# Nanobody variants against the ribosomal silencing factor RsfS

Target, RsfS from Jeotgalibaca ciconiae: MDKQIGGNNILNSEEILEVVVKAADDKLAEDIMVLDVRGLTSLGDYFVVMNGRNERQMGAIIDGIVEAAHKNKIAIKNQEGKDSGSWTLLDLTDVIVHVFSSSDRSYYNLEKLWSDAPLVDISGMVSE

Starting nanobody: EVQLVESGGGLVQAGGSLRLSCVASGISIDYGILAWYRQPPGNERDWVATIQAGLTAYADSVKGRFTVSRDNAKNTLYLQMNSLEPEDTATYYCWDYRRNIWGQGTLVTVSS

Co-folded model of the target and the binder:
């Protein structure tokens, strides 16, 4: 029988990652990618990158992830750019969530930026 | 008020090196996506390199010769340019993705 630390369901990085990816997928976020950034940055363990089709859907994705974080007692350290319509960031300490507009992702060479980080297999976290 | 200020440009002989700096004020670069662009004389502005945290990307024409980096304590972005060629002659600009803000640029001239 596993004993929960502190009795408050402190989640590790991989558990936080699963919560985030499932919440984003439920809101139909596009092109969800998880980058293993351990050893590449001190900001966290994982970047979760995804697209929204427009500002409204980007907002819905972020709200869904925030709601899931609250339900799972995951602390939100920082949030930036919510009303920008271009790039919103959520810092969940170990996991950094990035929601981009679809046009910005390809236009600004962002895929090149991420290509050197190892990808995490998320096929078990998303609907088919 | 957000500002980006480039420095370090100058005249250098082919094969030489320069390091450009971009000091940001009014924002923290910790979470930022920042880039270097360059505008050769009489041409449009071309992408050079982008950095987000420890992740970097480079245009094919500069890969292996240029290195983008940052110093969060100084809120400064760097571009180390090695093995410079006359084709690298341009005004180099620092750019912040989130706010779409450009610096004023620093001129690099590479003589043969």
């Amino acid at each position: 029988m596993d004993k929960q630390i502190g009795g408050n369901n402190i989640l590790n990085s991989e558990e936080i990652l699963e919560v985030v990816v499932k919440a984003a997928d439920d809101k139909l976020a596009e092109d969800i990618m998880v980058l293993d950034v351990r050893g590449l940055t001190s900001l966290g363990d994982y970047f979760v990158v995804m697209n929204g089709r427009n500002e409204r859907q980007m907002g819905a994705i972020i709200d869904g992830i925030v709601e899931a974080a609250h339900k799972n007692k995951i602390a939100i350290k920082n949030q930036e750019g919510k009303d920008s319509g271009s790039w919103t960031l959520l810092d969940l300490t170990d996991v950094i969530v990035h929601v981009f507009s679809s046009s910005d992702r390809s236009y600004y060479n962002l895929e090149k930026l991420w290509s050197d980080a190892p990808l995490v297999d998320i096929s078990g976290m998303v609907s088919e | 008020e957000v500002q980006l200020v480039e420095s370090g440009g100058g005249l250098v002989q082919a094969g030489g090196s320069l390091r450009l700096s971009c000091v940001a004020s009014g924002i923290s670069i910790d979470y930022g996506i920042l880039a270097w662009y360059r505008q050769p004389p009489g041409n449009e502005r071309d992408w050079v390199a982008t950095i987000q945290a420890g992740l970097t990307a480079y245009a094919d024409s500069v890969k292996g010769r240029f290195t983008v980096s940052r110093d969060n304590a100084k809120n400064t972005l760097y571009l180390q340019m090695n093995s410079l060629e006359p084709e690298d002659t341009a005004t180099y600009y620092c750019w912040d993705y989130r706010r779409n803000i450009w610096g004023q640029g620093t001129l690099v001239t590479v003589s043969s």

The site on the target spanned a largely hydrophobic face of strands (including F47, W87, L89, H98 and F100), a helical stretch (L110, K112, L113 and W114) and nearby loops. Nanobody residues are numbered sequentially along the chain, and all edits were to the nanobody. All structures and effects on binding described here were computed, not measured. Each variant was built from, and compared with, the best design so far, called the parent sequence.

## I33P and L55I

I33 in CDR1 packed on target W87, F100 and L110, and L55 in CDR2 on target F47 and L113. Here I33P with L55I sharply lowered predicted binding. No reliable pose emerged. Proline may have distorted the backbone, though either edit could have been responsible.

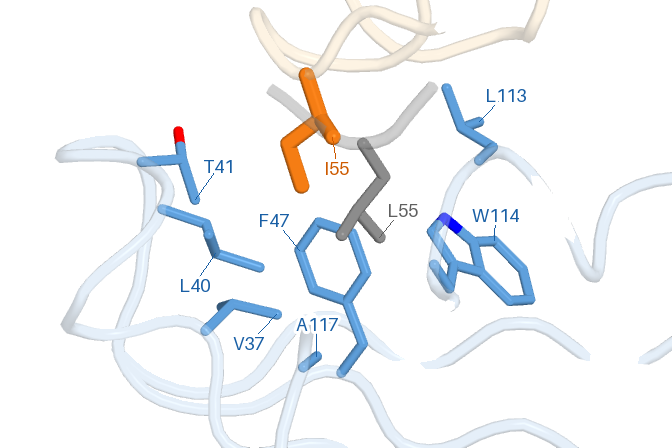
L55I near target F47 and L113, with the old side chain in gray, the new in orange and target residues in blue. The close-ups each come from a single predicted structure, whose polar contacts are dashed; the text counts only contacts that most of the models share.

## G54D and R98P

G54 in CDR2 grazed target L40 and T41. R98 in CDR3 formed a salt bridge with target E80, packed on target W87 and hydrogen-bonded to its backbone. This pair left predicted affinity about unchanged. D54 hydrogen-bonded to target T41 and S42, while P98 stayed on target W87 and made a backbone hydrogen bond to target S86. These gains may have offset the lost salt bridge.

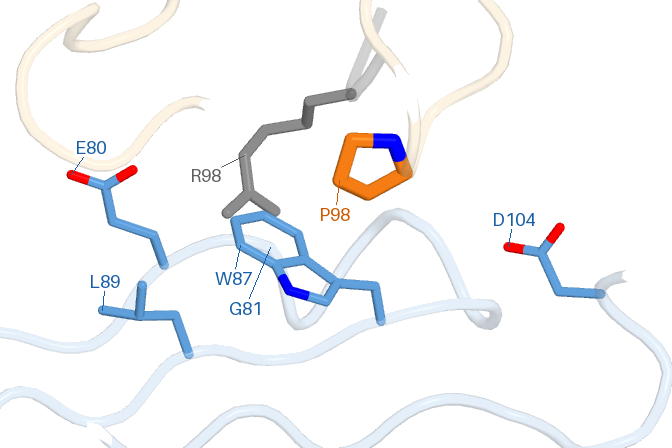
R98P with target E80 and W87.

## Q52F, A57N and Y97M

In CDR2, Q52 packed on target F47 and L113 and hydrogen-bonded to target W114, while A57 lay against target K112 and L113. Y97 in CDR3 hydrogen-bonded to target S86 and D104 and packed on target W87, F100 and Y108. Relative to the parent sequence, the three edits reduced predicted binding. F52 reached target V49 and H98, N57 kept alanine's partners, and M97 touched only target F100 and S106. In this combination, the new packing apparently did not repay the lost hydrogen bonds.

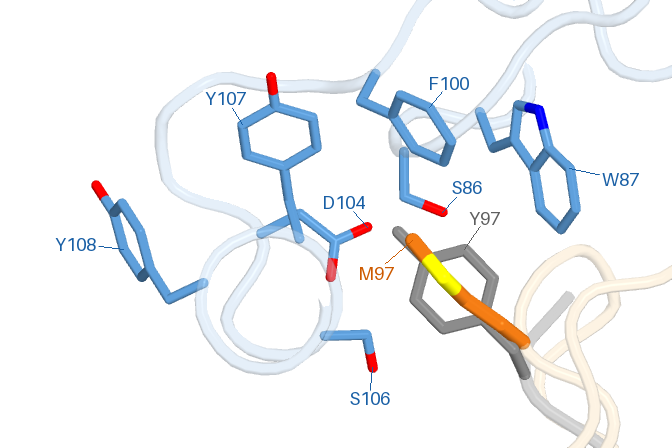
Y97M with target S86, F100, D104 and S106.

## Y31L, Q52F and R98P

Y31 in CDR1 packed on target L43, N78 and L89 and hydrogen-bonded to target D91. Q52 bonded to target W114, and R98 to target E80. With all three replaced, the nanobody was predicted to bind about as well as before. The pose shifted: L31 touched target L43 and I96, F52 settled among target L35, F47, V49, H98 and W114, and P98 lay on target W87 and F100. The nanobody's R99 took over the salt bridge, which probably cushioned the loss of R98.

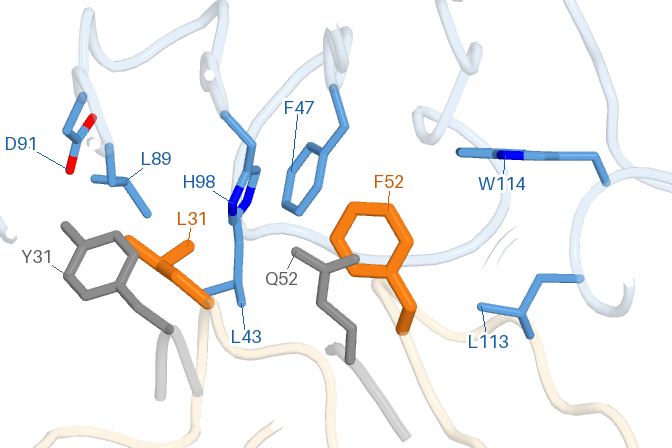
Y31L and Q52F with target L43, F47, H98 and W114.

## D30N and L55Y

D30 in CDR1 only brushed target L43, and L55 packed on target F47 and L113. Prediction placed the D30N and L55Y variant far below the parent sequence. It had no dependable pose. Tyrosine may have been too bulky at 55, but the lost charge at 30 could also have mattered.

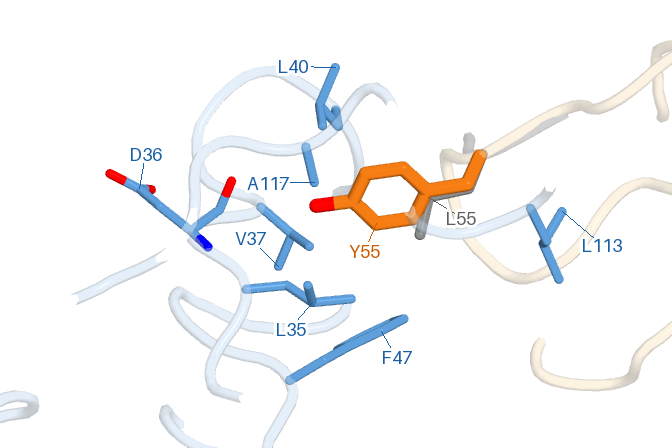
L55Y laid onto the parent's pose, near target L40, F47 and L113.

## Y31L, G54D and R98P

Y31 hydrogen-bonded to target D91, G54 skimmed target L40 and T41, and R98 paired with target E80. The variant showed essentially unchanged predicted binding. L31 packed on target L43, L89, D91 and I96, D54 bonded to target T41, and P98 to target S86. G54D and R98P had been neutral without Y31L, so tyrosine's hydrogen bond seemed dispensable.

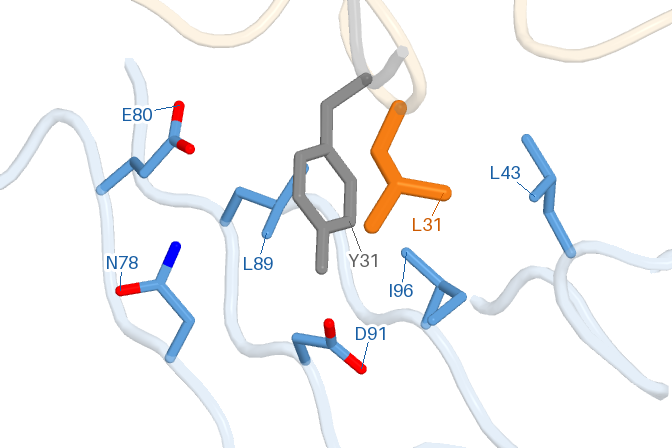
Y31L with target L43, L89, D91 and I96.

## Y58F and R98Y

Y58 in CDR2 lightly touched target K112, and R98 engaged target E80 and W87. Here the two edits lowered predicted binding. F58 made a backbone hydrogen bond to target K112, and Y98 packed on target W87 and F100 and bonded to target H98. The nanobody's I33, W47 and L55 each lost packing, suggesting that the new ring was accommodated at a cost elsewhere.

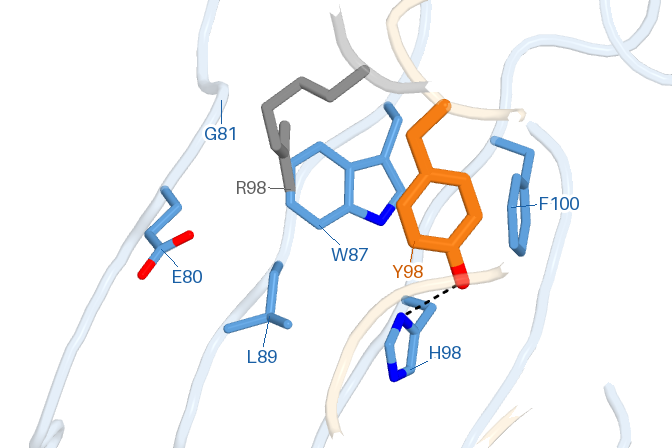
R98Y with target E80, W87, H98 and F100.

## G54D, Y97M and R98P

G54 barely met the target, Y97 bonded to target S86 and D104, and R98 to target E80. Together these edits raised predicted affinity, and the variant became the parent sequence. In a shifted pose, D54 hydrogen-bonded to target S42, P98 to target S86, and M97 packed on target F100, S106 and L110. Only Y97M distinguished this from the neutral G54D and R98P pair, so it earned the credit in this background. Flexible methionine probably fitted the hydrophobic patch better once proline sat beside it.

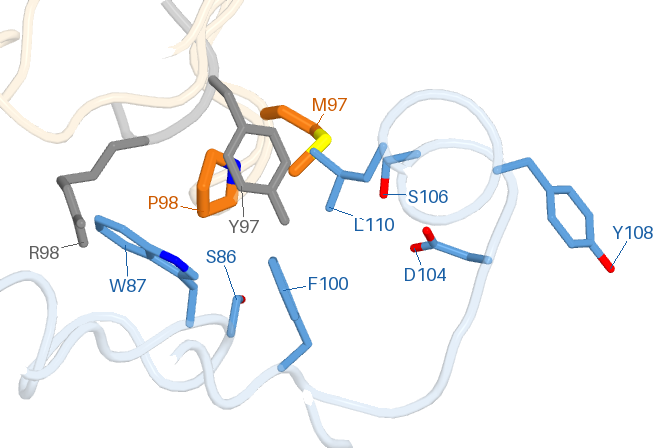
Y97M and R98P with target S86, W87, F100 and L110.

## Y31L, Q52F and L55V

Y31 still bonded to target D91, Q52 now bonded to target H98 and W114, and L55 packed on target L40, T41, F47 and L113. Replacing them improved predicted binding, and all three edits were carried forward. The pose moved again. L31 packed on target F47, L89, D91 and I96 and made a backbone hydrogen bond to target H98. F52 nestled among target L35, F47, V49, H98, L113 and W114, and V55 touched target L113 and A117. The smaller residues may have let phenylalanine seat fully in this mostly nonpolar pocket.

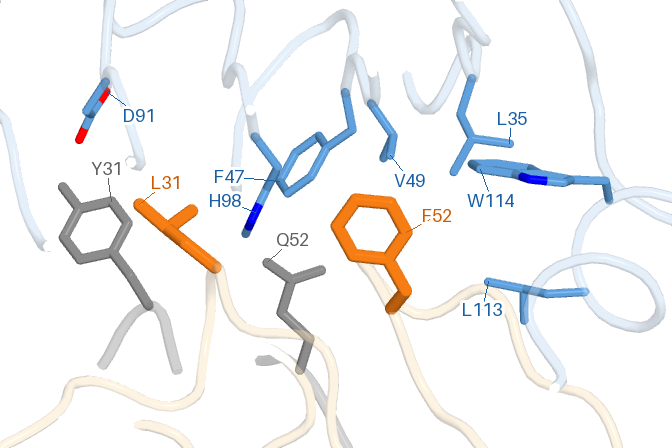
Y31L and Q52F with target L35, F47, V49, H98 and W114.

## G32S and A57N

G32 in CDR1 grazed target H98, and A57 packed on target K112 and L113. With G32S and A57N, the nanobody was predicted to bind better, and this became the parent sequence. S32 still hardly touched the target, while N57 added a hydrogen bond to the backbone of target K112. That bond may have helped, or serine may have steadied CDR1.

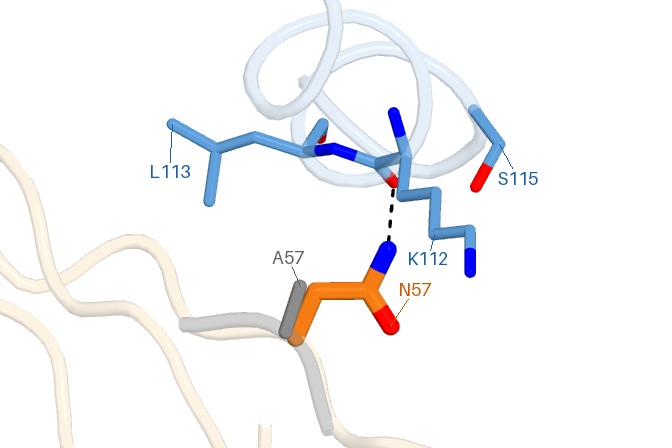
A57N with target K112 and L113.

## D30E and F52G

D30 packed on target L43, and F52 occupied the pocket around target F47 and W114. Prediction put D30E with F52G far below the parent sequence. No trustworthy pose was found. Emptying the pocket was the likeliest cause, although D30E was not tested separately.

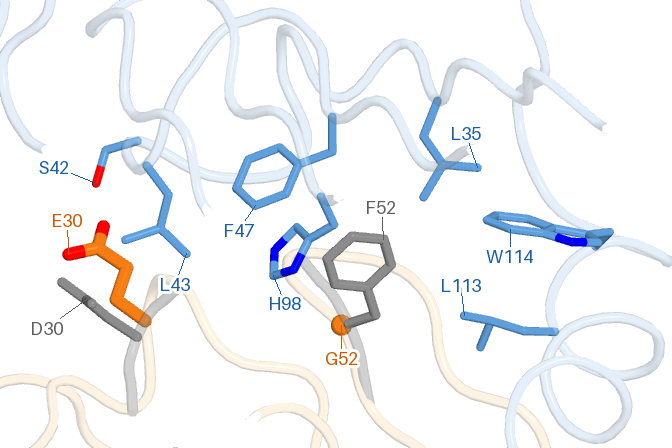
F52G and D30E laid onto the parent's pose, with target L43, F47 and W114.

## I33W, V55Y and P98V

I33 packed on target L110, V55 lightly touched residues around target L113 and A117, and P98 lay on target W87 and F100. The variant showed greatly reduced predicted binding. Its pose could not be established with confidence. The large rings at 33 and 55 may have crowded a close-fitting interface.

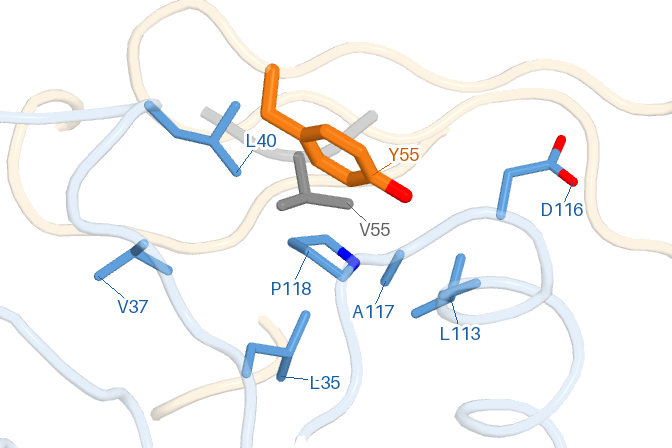
V55Y near target V37, L40, L113 and A117.

## D30N and R99T

D30 rested on target L43, while R99 in CDR3 formed the salt bridge to target E80 and packed on target W87. Here D30N with R99T lowered predicted binding severely. N30 kept its contact, but T99 had no stable partner. Short, uncharged threonine probably could not replace arginine's reach and charge.

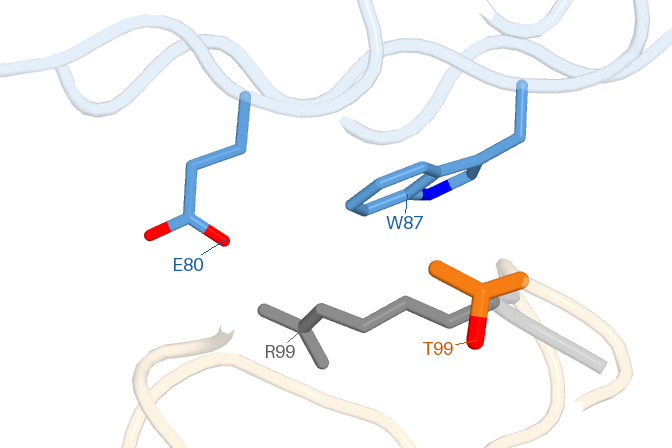
R99T with target E80 and W87.

## L31F and N57A

L31 packed on target L43, F47, L89, D91 and I96, and N57 bonded to the backbone of target K112. These edits raised predicted affinity, and both were carried forward. F31 kept leucine's contacts, A57 kept the packing without the hydrogen bond, and D54 let go of target T41. The contacts did not explain the gain, though the larger ring may have filled its hydrophobic patch more completely.

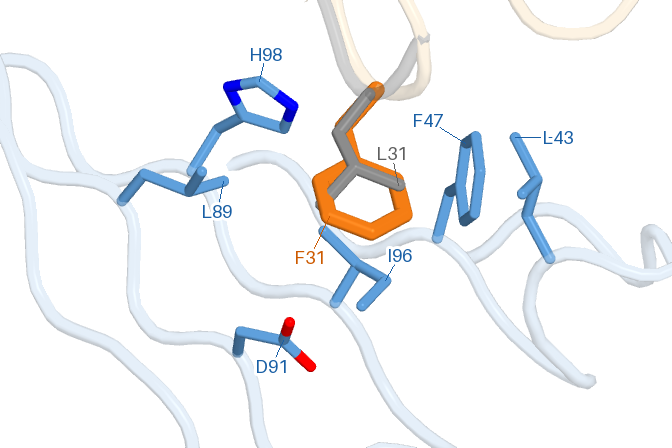
L31F with target L43, F47, L89 and I96.

## A57V and R99I

A57 packed on target K112 and L113, and R99 held target E80 and W87. Relative to the parent sequence, the pair greatly reduced predicted binding. V57 touched only target L113, and I99 barely reached target W87. The missing salt bridge was again the likely main cost.

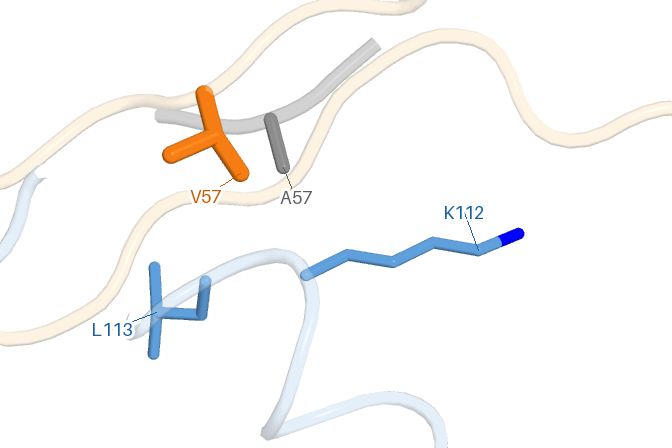
A57V with target K112 and L113.

## D54S, P98V and R99F

D54 now only brushed target L40, P98 packed on target W87 and F100, and R99 paired with target E80. With these three changed, the nanobody was predicted to bind much worse. S54 packed on target L40, V98 lost target F100, and F99 merely skimmed target E80 and W87. An aromatic ring appeared to be no substitute for arginine.

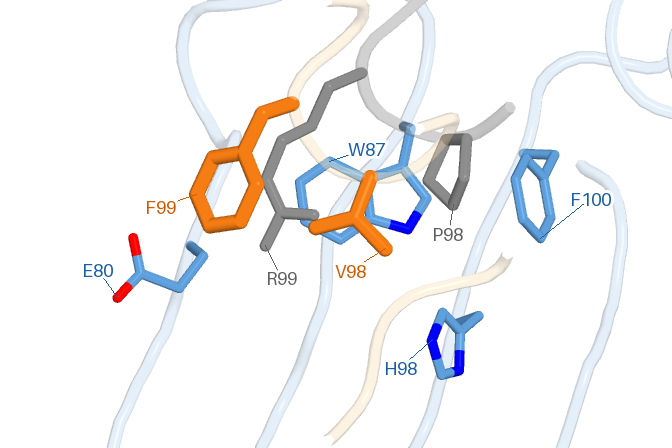
P98V and R99F with target E80, W87 and F100.

## F31M and R99N

F31 covered the patch around target L89 and I96, and R99 engaged target E80 and W87. Prediction placed this variant far below the parent sequence. M31 kept only the backbone hydrogen bond to target H98, and N99 made no lasting contact. Both losses probably contributed.

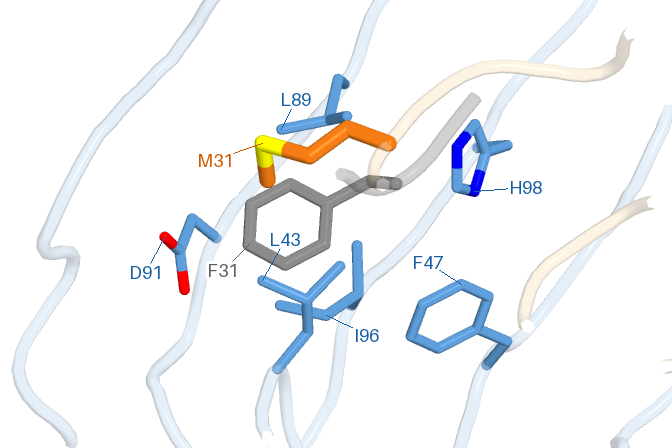
F31M with target L43, F47, L89, I96 and H98.

## I27Y, F31L and P98G

I27 in CDR1 had no steady contact, F31 packed around target L89 and I96, and P98 on target W87 and F100. The variant showed about the same predicted binding, and the parent sequence stood. Y27 stayed clear of the target, L31 kept most of phenylalanine's contacts, and G98 barely touched proline's partners. With R99 in place, proline's packing seemed expendable.

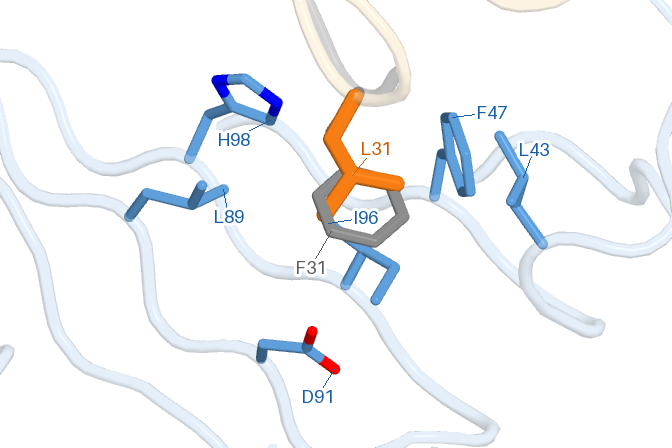
F31L with target L43, F47, L89 and I96.

## The resulting design

The best design overall came from the L31F and N57A variant: EVQLVESGGGLVQAGGSLRLSCVASGISIDFSILAWYRQPPGNERDWVATIFADVTAYADSVKGRFTVSRDNAKNTLYLQMNSLEPEDTATYYCWDMPRNIWGQGTLVTVSS

It differed from the start by Y31F, G32S, Q52F, G54D, L55V, Y97M and R98P. It had a confidently modelled interface and far better predicted binding.

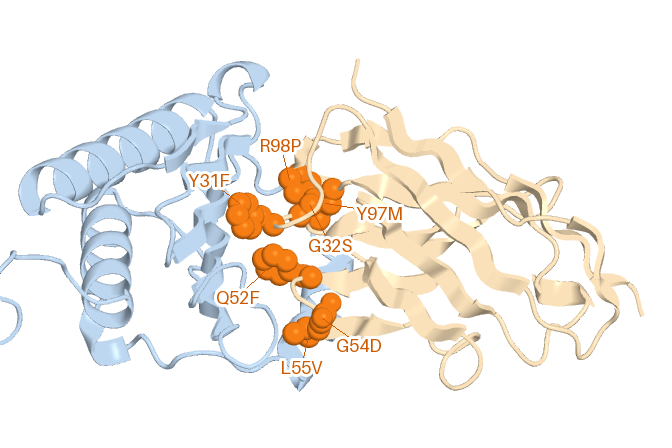
The final complex, with the target in pale blue, the nanobody in pale orange and side chains that differ from the start as orange spheres.

## What RsfS wants from a binder

The predictions favored hydrophobic packing across the target's strands and helix, with a salt bridge to target E80. On the nanobody, that meant phenylalanine or leucine at 31 against target L43, F47, L89 and I96, phenylalanine at 52 in the pocket by target V49 and W114, and methionine at 97 on target F100, Y107 and L110. These worked in combination, since Q52F and Y97M also appeared together in a variant predicted to be weaker.

Compact side chains suited the positions around them: isoleucine at 33, valine at 55, alanine or asparagine at 57, and proline or glycine at 98. The framework also contributed, with Y37 hydrogen-bonding to target N109 and D60 pairing with target K112.

The predictions argued most consistently for keeping arginine at 99, against target E80 and W87, because every variant that replaced it fell sharply. They also disfavored glycine at 52, tyrosine at 55, proline or tryptophan at 33, and replacing D30, although each of these was tried only alongside other edits.